Target, an HTH AraC/XylS-type domain-containing protein from Eubacteriales: MENVLLLRDNASGRKYSDILLKAKSYITENYMQEDMSLNRLASHVNMSPSYFSSVFSQESGMTFVEYLTEVRMDKAKELLMCSNQKTSEIGYQVGYKDSHYFNYIFKKTQKCSPKEYRLRGKKVPEINLLQKISNI

Starting binder, a 120-residue nanobody: QVQLQESGGGLVQAGGSLRLSCAASGSIVSIELMGWYRQAPGKQRELVAHSDDDGDAEYADSVKGRFTISRDNAKNTVYLQMNSLKPEDTAVYYCNAIAQLPLEPPQSYWGQGTQVTVSS

Folding the sequences together gives this model.
């Protein structure tokens, strides 16, 4: 009796974990597409949008939009540090068709503008080199 | 689809006041951000003010203390009270909304603009 109930619970948890992994993989491959949506993702995992939204939130601890935003912001930060692309071009590259919204959501989530983030990230190399030399 | 309708623009003397309004319509689930941008001839469109759904507002430095943004979330409407107007405030004012439609992430929508002209 008790083992049958535990097997059911484990099977349900494994199913939702597999669905979450499939969903996150799809987001990782498609975050840059401006039409990335809950409907596309739910279809990819063969679930209704409302049911998928509930499962995603339960299993990941955040909504689909929050997770997509986090993925896009992580990539935007990488591009800001590793290139001299205009901030508007970076916004488009990570999936935002409106550069004003990209600037807003970046500032809201990262607590500084994309331009400020790039400038701050480019300041530090001389100090780190001096610290490295002194440890020898 | 989302439609934004601006109103309240016009001609006013320096030192005067105008109140802009913008109503959003369509199959809107939520509006994350609403606000105003402006564009003078030959210049780039610039932020004037925006307000999120919690009522937090941000203003361009050039309008702080003179302009006040407010929202009526029940009507999906944003207002811009513009006081102590200056000739350099002359521009086309555009409503902007970051709105979520069913099954879509939030997206940006723009109004057609309303002219504000401040005479000396």
């Amino acid at each position: 009796m008790e083992n049958v109930l535990l097997l059911r619970d484990n099977a349900s948890g494994r199913k939702y974990s597999d669905i979450l992994l499939k969903a996150k993989s799809y987001i990782t491959e498609n975050y840059m597409q401006e039409d990335m949506s809950l409907n596309r993702l739910a279809s990819h995992v063969n679930m209704s949008p409302s049911y998928f939204s509930s499962v995603f939130s339960q299993e990941s601890g955040m909504t689909f939009v929050e997770y997509l935003t986090e993925v896009r912001m992580d990539k935007a930060k990488e591009l800001l540090m590793c290139s001299n692309q205009k901030t508007s071009e970076i916004g488009y590259q990570v999936g935002y068709k409106d550069s004003h919204y990209f600037n807003y959501i970046f500032k809201k989530t990262q607590k500084c503008s994309p331009k400020e983030y790039r400038l701050r990230g480019k300041k530090v190399p001389e100090i780190n080199l001096l610290q490295k030399i002194s440890n020898i | 689809q989302v439609q934004l309708q601006e109103s309240g623009g016009g001609l006013v003397q320096a030192g005067g006041s105008l109140r802009l309004s913008c109503a959003a319509s369509g199959s809107i689930v939520s509006i994350e951000l609403m606000g105003w941008y402006r564009q003078a001839p030959g210049k780039q469109r610039e932020l004037v003010a925006h307000s999120d759904d919690d009522g937090d507002a941000e203003y361009a430095d050039s309008v702080k203390g003179r302009f006040t943004i407010s929202r009526d979330n029940a009507k999906n409407t944003v207002y811009l009270q513009m006081n102590s107007l200056k000739p350099e405030d002359t521009a086309v004012y555009y409503c902007n909304a970051i709105a979520q439609l069913p099954l879509e992430p939030p997206q940006s929508y723009w109004g057609q603009g309303t002219q504000v002209t401040v005479s000396s």

The site took in the target's helical residues Leu38, Asn39, Phe64, Val65, His100, Tyr101, Tyr104 and Lys108, along with Met36, Ser37 and Asp98 in loops. The nanobody started with CDR1, CDR2 and part of its framework against the stretch around His100 and Tyr104, while CDR3 reached across to Asn39 and Val65. Numbering is sequential along each chain, not by an antibody scheme. All structures and effects described here were computed, and none was measured in an experiment.

Each round changed one binder residue in the template, meaning the best design up to that point.

Round 1 was Ser108Gly in CDR3, where the serine lay against the target's Asp98 and hydrogen-bonded to it. Predicted affinity held steady, and the template stayed. Glycine only grazed Asp98, while the binder's Pro106 picked up the target's Tyr101. The hydrogen bond was apparently dispensable, or the new packing made up for it.

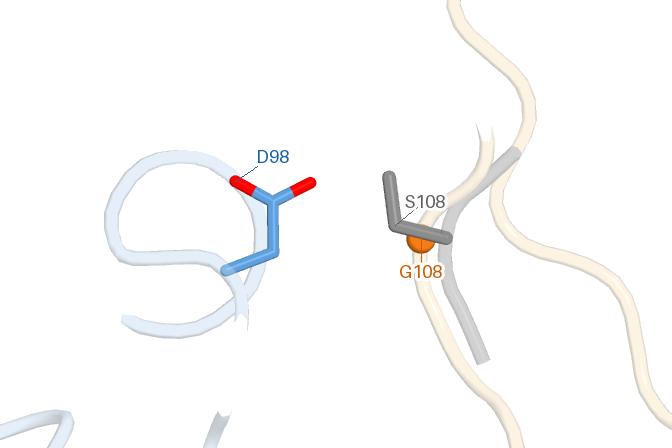
Ser108Gly beside the target's Asp98, with the old side chain in gray, the new one in orange and target residues in blue. Only one of the repeated predictions is pictured each time, with dashes for its possible hydrogen bonds; only those that persist from model to model count as bonds in the text.

Round 2, Ser108Asp, replaced the same hydrogen-bonding serine with an acid. Predicted affinity fell sharply. The variant could not be placed reliably, but a carboxylate beside the target's Asp98 would be expected to repel it.

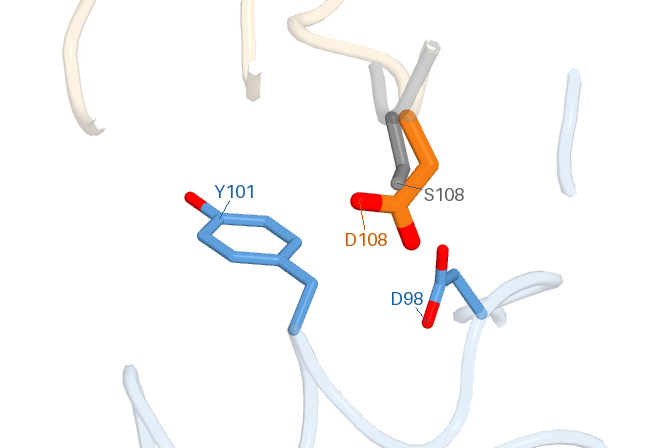
Ser108Asp laid onto the template's pose, with the target's Asp98 and Tyr101.

In round 3, Leu33Ile altered a CDR1 leucine that rested on the target's Tyr104. The result was a fall in predicted affinity, with no dependable binding geometry. Isoleucine is similarly hydrophobic but branches nearer the backbone, a shape that may fit the ring less well.

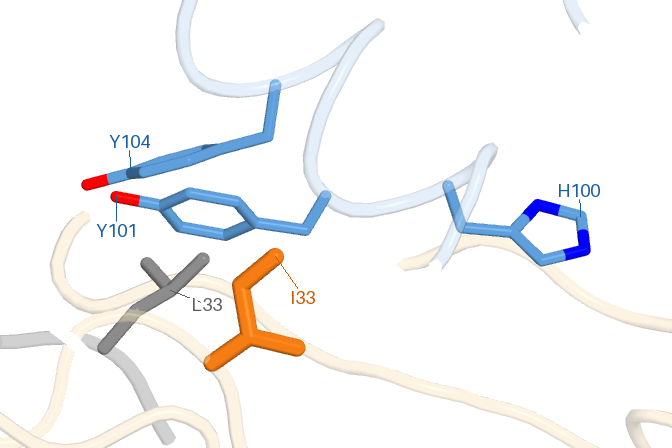
Leu33Ile with the target's His100, Tyr101 and Tyr104.

Round 4 tested Pro106Asn, at a CDR3 proline in contact with the target's Val65. Predicted affinity dropped, and the pose was uncertain. Asparagine is a polar partner for a valine, and it may also have loosened a loop that proline had restrained.

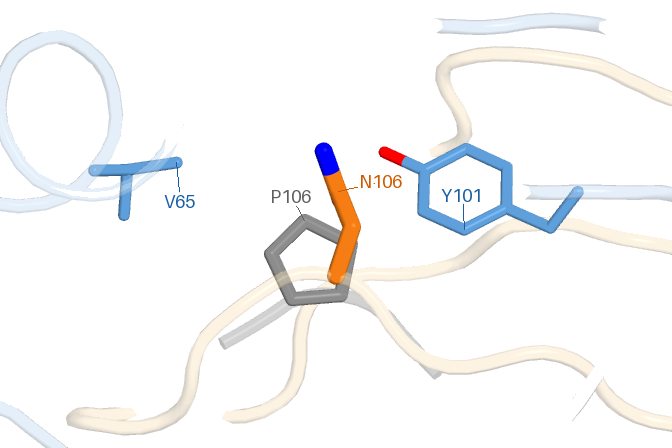
Pro106Asn near the target's Val65 and Tyr101.

Round 5, Glu32Ile, removed a CDR1 glutamate that hydrogen-bonded to the target's Tyr101. Predicted affinity hardly moved, so the glutamate stayed. Isoleucine settled on Tyr104, and the binder's Asp52 gained packing and a hydrogen bond with that tyrosine, plus a salt bridge to the target's Lys108. The binder's Trp110 lost its hydrogen bond to Asp98. Gains and losses seem to have cancelled.

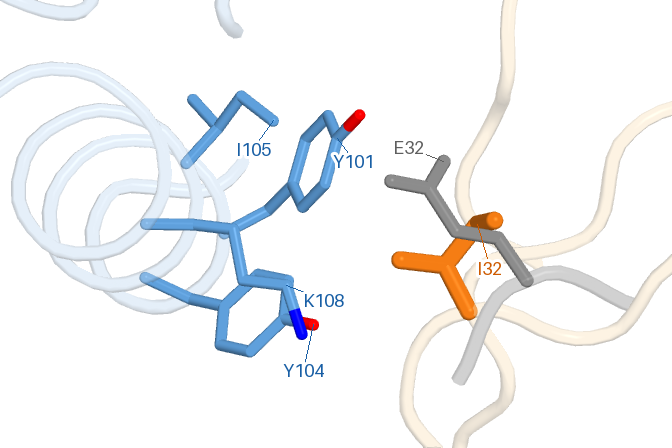
Glu32Ile among the target's Tyr101, Tyr104, Ile105 and Lys108.

Round 6 returned to the serine bonded to the target's Asp98, with Ser108Leu. A steep fall in predicted affinity followed, and no trustworthy pose emerged. Leucine is probably too bulky here, and it would cover a charged group without offering it a hydrogen bond.

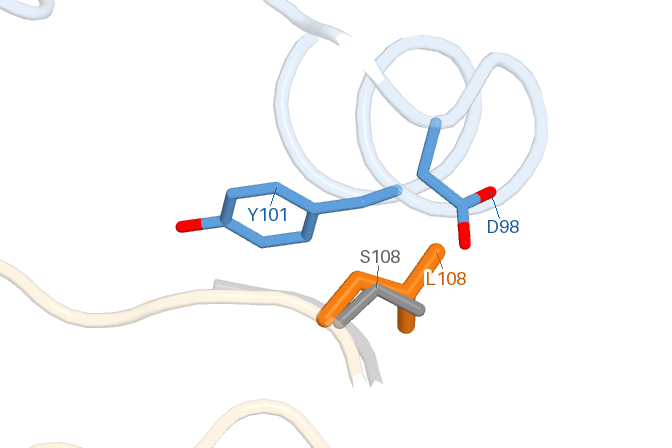
Ser108Leu overlaid on the template's pose, beside the target's Asp98 and Tyr101.

Round 7 was Leu33Glu, at the leucine lying on the target's Tyr104. Predicted affinity fell a long way. The variant's placement was unresolved, but the likely cost was swapping a nonpolar contact for a charge that prefers water.

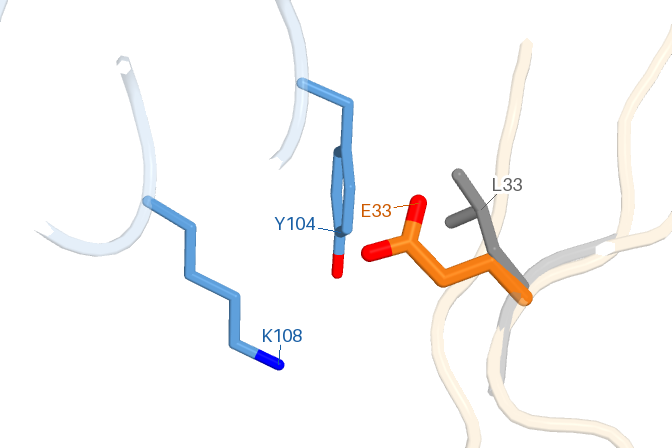
Leu33Glu superimposed on the template's pose, with the target's Tyr104 and Lys108.

In round 8, Leu103Ile changed a CDR3 leucine that touched the target's Asn39 and Pro49. This lowered predicted affinity and left the pose in doubt. Since the two residues are isomers, shape is a more plausible cause than hydrophobicity.

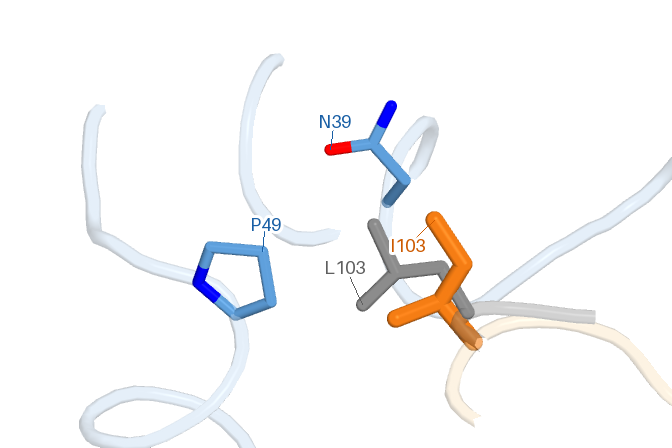
Leu103Ile near the target's Asn39 and Pro49.

Round 9, Leu33Val, shortened the side chain against the target's Tyr104. Predicted affinity fell, again without a reliable pose. Taken with the isoleucine and glutamate variants, this suggests that the position needs leucine's reach and shape as well as its nonpolar character.

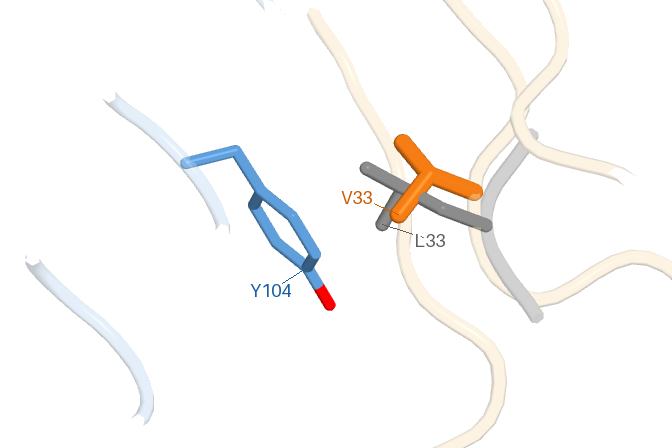
Leu33Val next to the target's Tyr104.

Round 10 was Gln107Lys in CDR3, where the glutamine hydrogen-bonded to the target's Lys97. Predicted affinity rose, and the variant became the template. The new lysine only brushed the target's Glu34 and Asp35. The binder's Asp52 now packed against Tyr104, Pro106 traded Val65 for Tyr101, and Trp110 lost its hydrogen bond to Asp98. Attraction between the lysine and the acidic pair may have helped, although no salt bridge was seen.

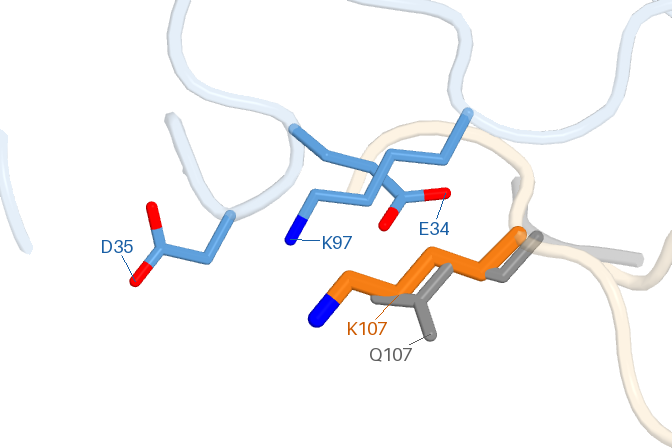
Gln107Lys with the target's Glu34, Asp35 and Lys97.

Round 11 tried Ser108Val, with the serine still hydrogen-bonded to the target's Asp98. Down went predicted affinity. Valine packed against Asp98 and Tyr101, the binder's Pro106 shifted from Tyr101 back to Val65, and Glu32 met Tyr104. Because glycine had been tolerated, added bulk beside the aspartate is a likelier explanation than the missing hydrogen bond alone.

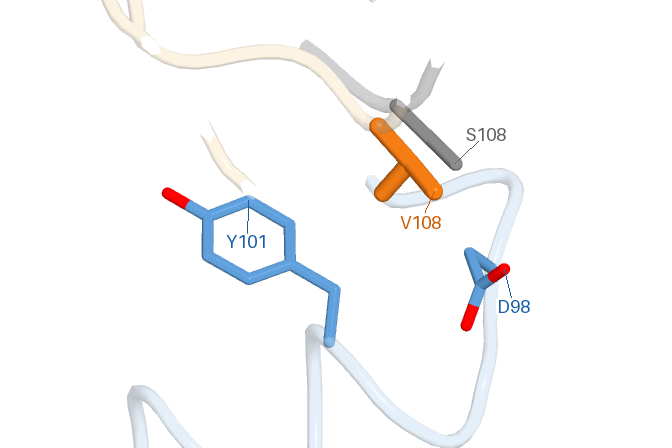
Ser108Val beside the target's Asp98 and Tyr101.

Round 12 was Glu58Asp in CDR2. The glutamate had formed a salt bridge with the target's Lys107 in the starting design, but had no lasting contact in this template. Predicted affinity was essentially unchanged, and the substitution was not kept. Aspartate made no stable contact either and carried the same charge, so there was probably little to gain or lose.

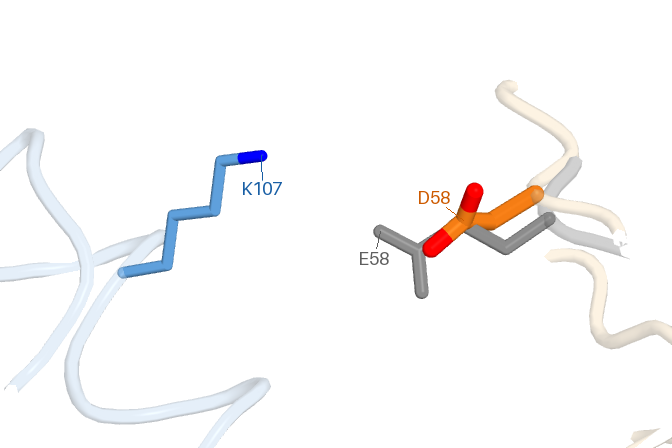
Glu58Asp with the target's Lys107.

Round 13 repeated Leu103Ile on the current template, where the leucine lay against the target's Leu38 and Pro49 and made a backbone-to-backbone hydrogen bond with Leu38. Predicted affinity fell here too. Isoleucine kept its packing on Leu38 but lost Pro49 and the hydrogen bond. The binder's Glu104 bonded to the Leu38 backbone instead, and Pro105 reached Phe64. Branching near the backbone may have nudged the loop into a less favorable arrangement.

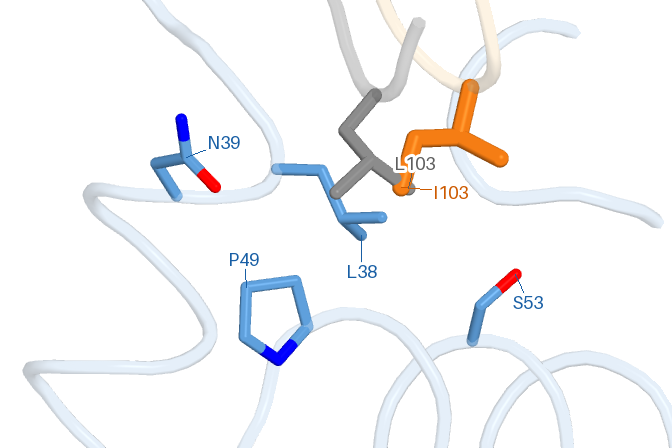
Leu103Ile among the target's Leu38, Asn39, Pro49 and Ser53.

In round 14, Asp52Trp replaced a CDR2 aspartate that sat against the target's Tyr104. The fall in predicted affinity was large, and the variant had no convincing pose. Tryptophan can pack well with tyrosine, but there was probably no room for so big a ring.

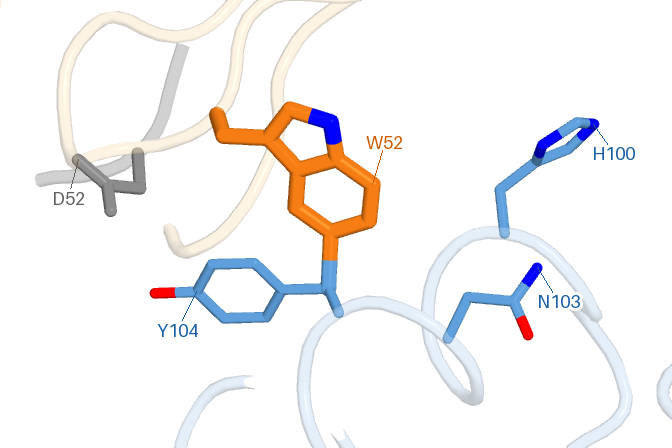
Asp52Trp near the target's His100, Asn103 and Tyr104.

Round 15, Ile98Val, trimmed a CDR3 side chain resting on the target's Tyr101. Predicted affinity stayed about level, so isoleucine was retained. Valine still reached Tyr101, which may be why it was tolerated. Farther along the loop, Pro105 exchanged the target's Ser37 for Phe64, Leu103 left Pro49, and Pro106 left Tyr101.

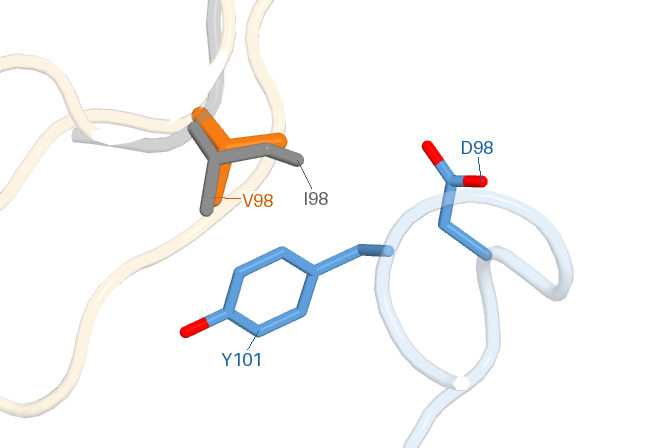
Ile98Val with the target's Asp98 and Tyr101.

Round 16 was Lys107Ser, at the binder lysine that skimmed the target's Glu34 and Asp35. Predicted affinity declined. Serine found no consistent partner. With both glutamine and serine faring worse than lysine, a positive charge near those acids looked useful even without close contact.

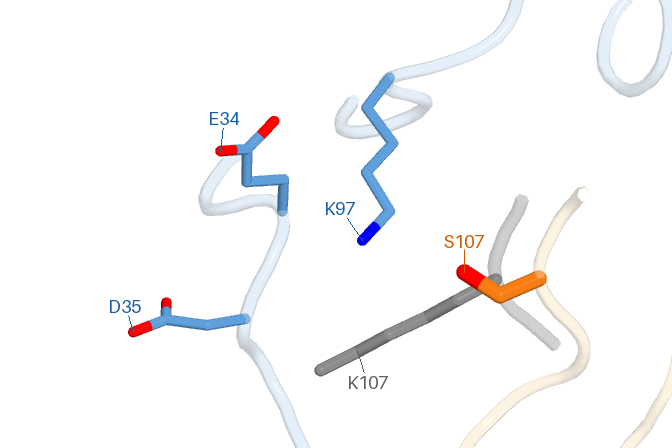
Lys107Ser with the target's Glu34, Asp35 and Lys97.

Round 17 tested Asp53Pro in CDR2, where the aspartate made only glancing contact with the target's Tyr104 and Lys108. Predicted affinity rose, and this became the template. Proline itself just grazed Tyr104. The binder's Glu32, however, gave up its hydrogen bond to Tyr101, packed against and hydrogen-bonded to Tyr104, and formed a salt bridge with Lys108. Pro105 lost contact with Ser37. The benefit was probably indirect, as removing a neighboring acid or stiffening CDR2 could have favored the glutamate's new position.

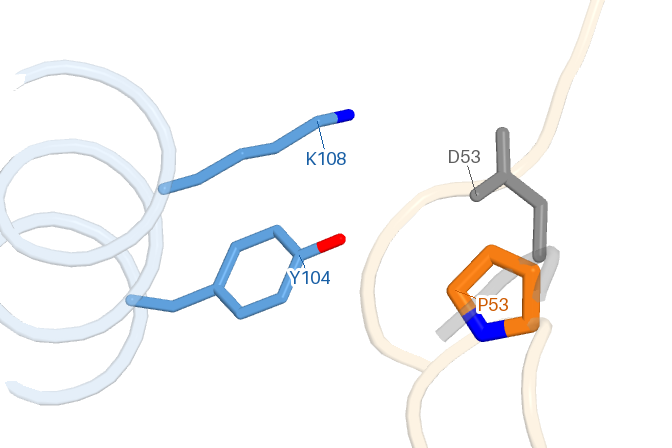
Asp53Pro beside the target's Tyr104 and Lys108.

Round 18, Pro102Gly, changed a CDR3 proline with no persistent target contact. Predicted affinity rose, and the substitution was kept. Glycine had no regular partner either, and the binder's Pro105 lost its contact with the target's Leu68. The contacts did not explain the gain, though a freer backbone may have let the loop settle more comfortably.

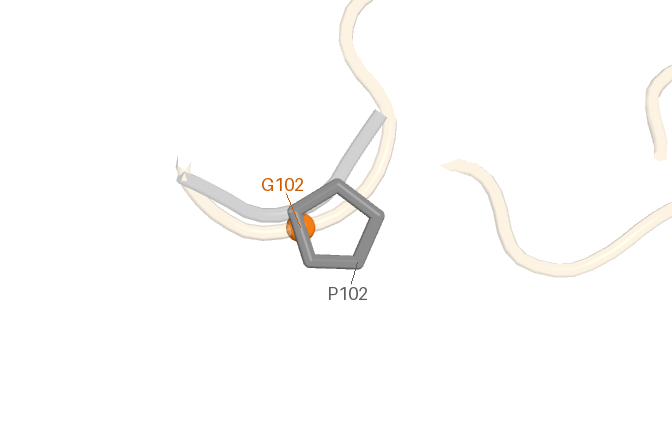
Pro102Gly, with no target residue close enough to be drawn.

The best design overall carried Asp53Pro + Pro102Gly + Gln107Lys. Its predicted affinity was far above that of the starting nanobody, and its interface was modelled with confidence.

Final sequence: QVQLQESGGGLVQAGGSLRLSCAASGSIVSIELMGWYRQAPGKQRELVAHSDPDGDAEYADSVKGRFTISRDNAKNTVYLQMNSLKPEDTAVYYCNAIAQLGLEPPKSYWGQGTQVTVSS

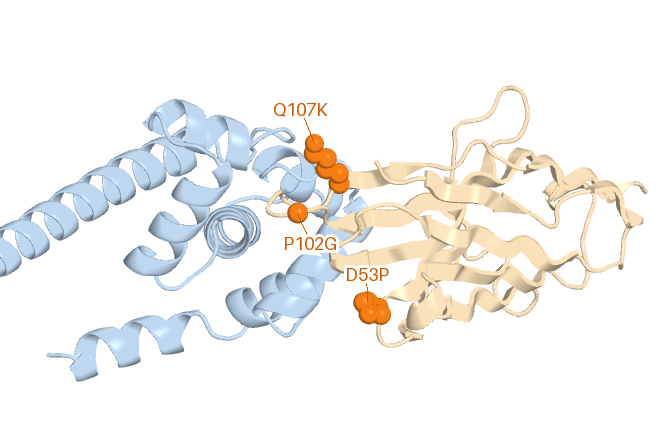
The whole final complex, with the target in pale blue, the binder in pale orange and the side chains that differ from the start as orange spheres.

In the final model, two patches of the target carried the interface. At the aromatic patch, the binder's Glu32 and Leu33 lay against both Tyr101 and Tyr104, with Ile98 on Tyr101 and Asp52 on Tyr104. Glu32 also hydrogen-bonded to Tyr104 and paired with the target's Lys108. From the framework, Tyr37 and Leu47 covered His100, and Tyr37 hydrogen-bonded to Asp98. At the other patch, CDR3 put Leu103 on the target's Leu38 and Pro105 on Phe64 and Val65, while Glu104 hydrogen-bonded to the Leu38 and Asn39 backbone and to the Asn39 side chain.

For a binder to this site, the predictions favored leucine at binder positions 33 and 103, isoleucine or valine at 98, proline over asparagine at 106, and serine or glycine at 108. Position 32 accepted either glutamate or isoleucine on the starting design. Just outside the main contacts, the predictions favored lysine at 107 near the target's acidic Glu34 and Asp35, proline at 53 and glycine at 102. They argued against beta-branched replacements for either leucine, an acid at 33, tryptophan at 52, and acidic or larger nonpolar side chains at 108, next to the target's Asp98.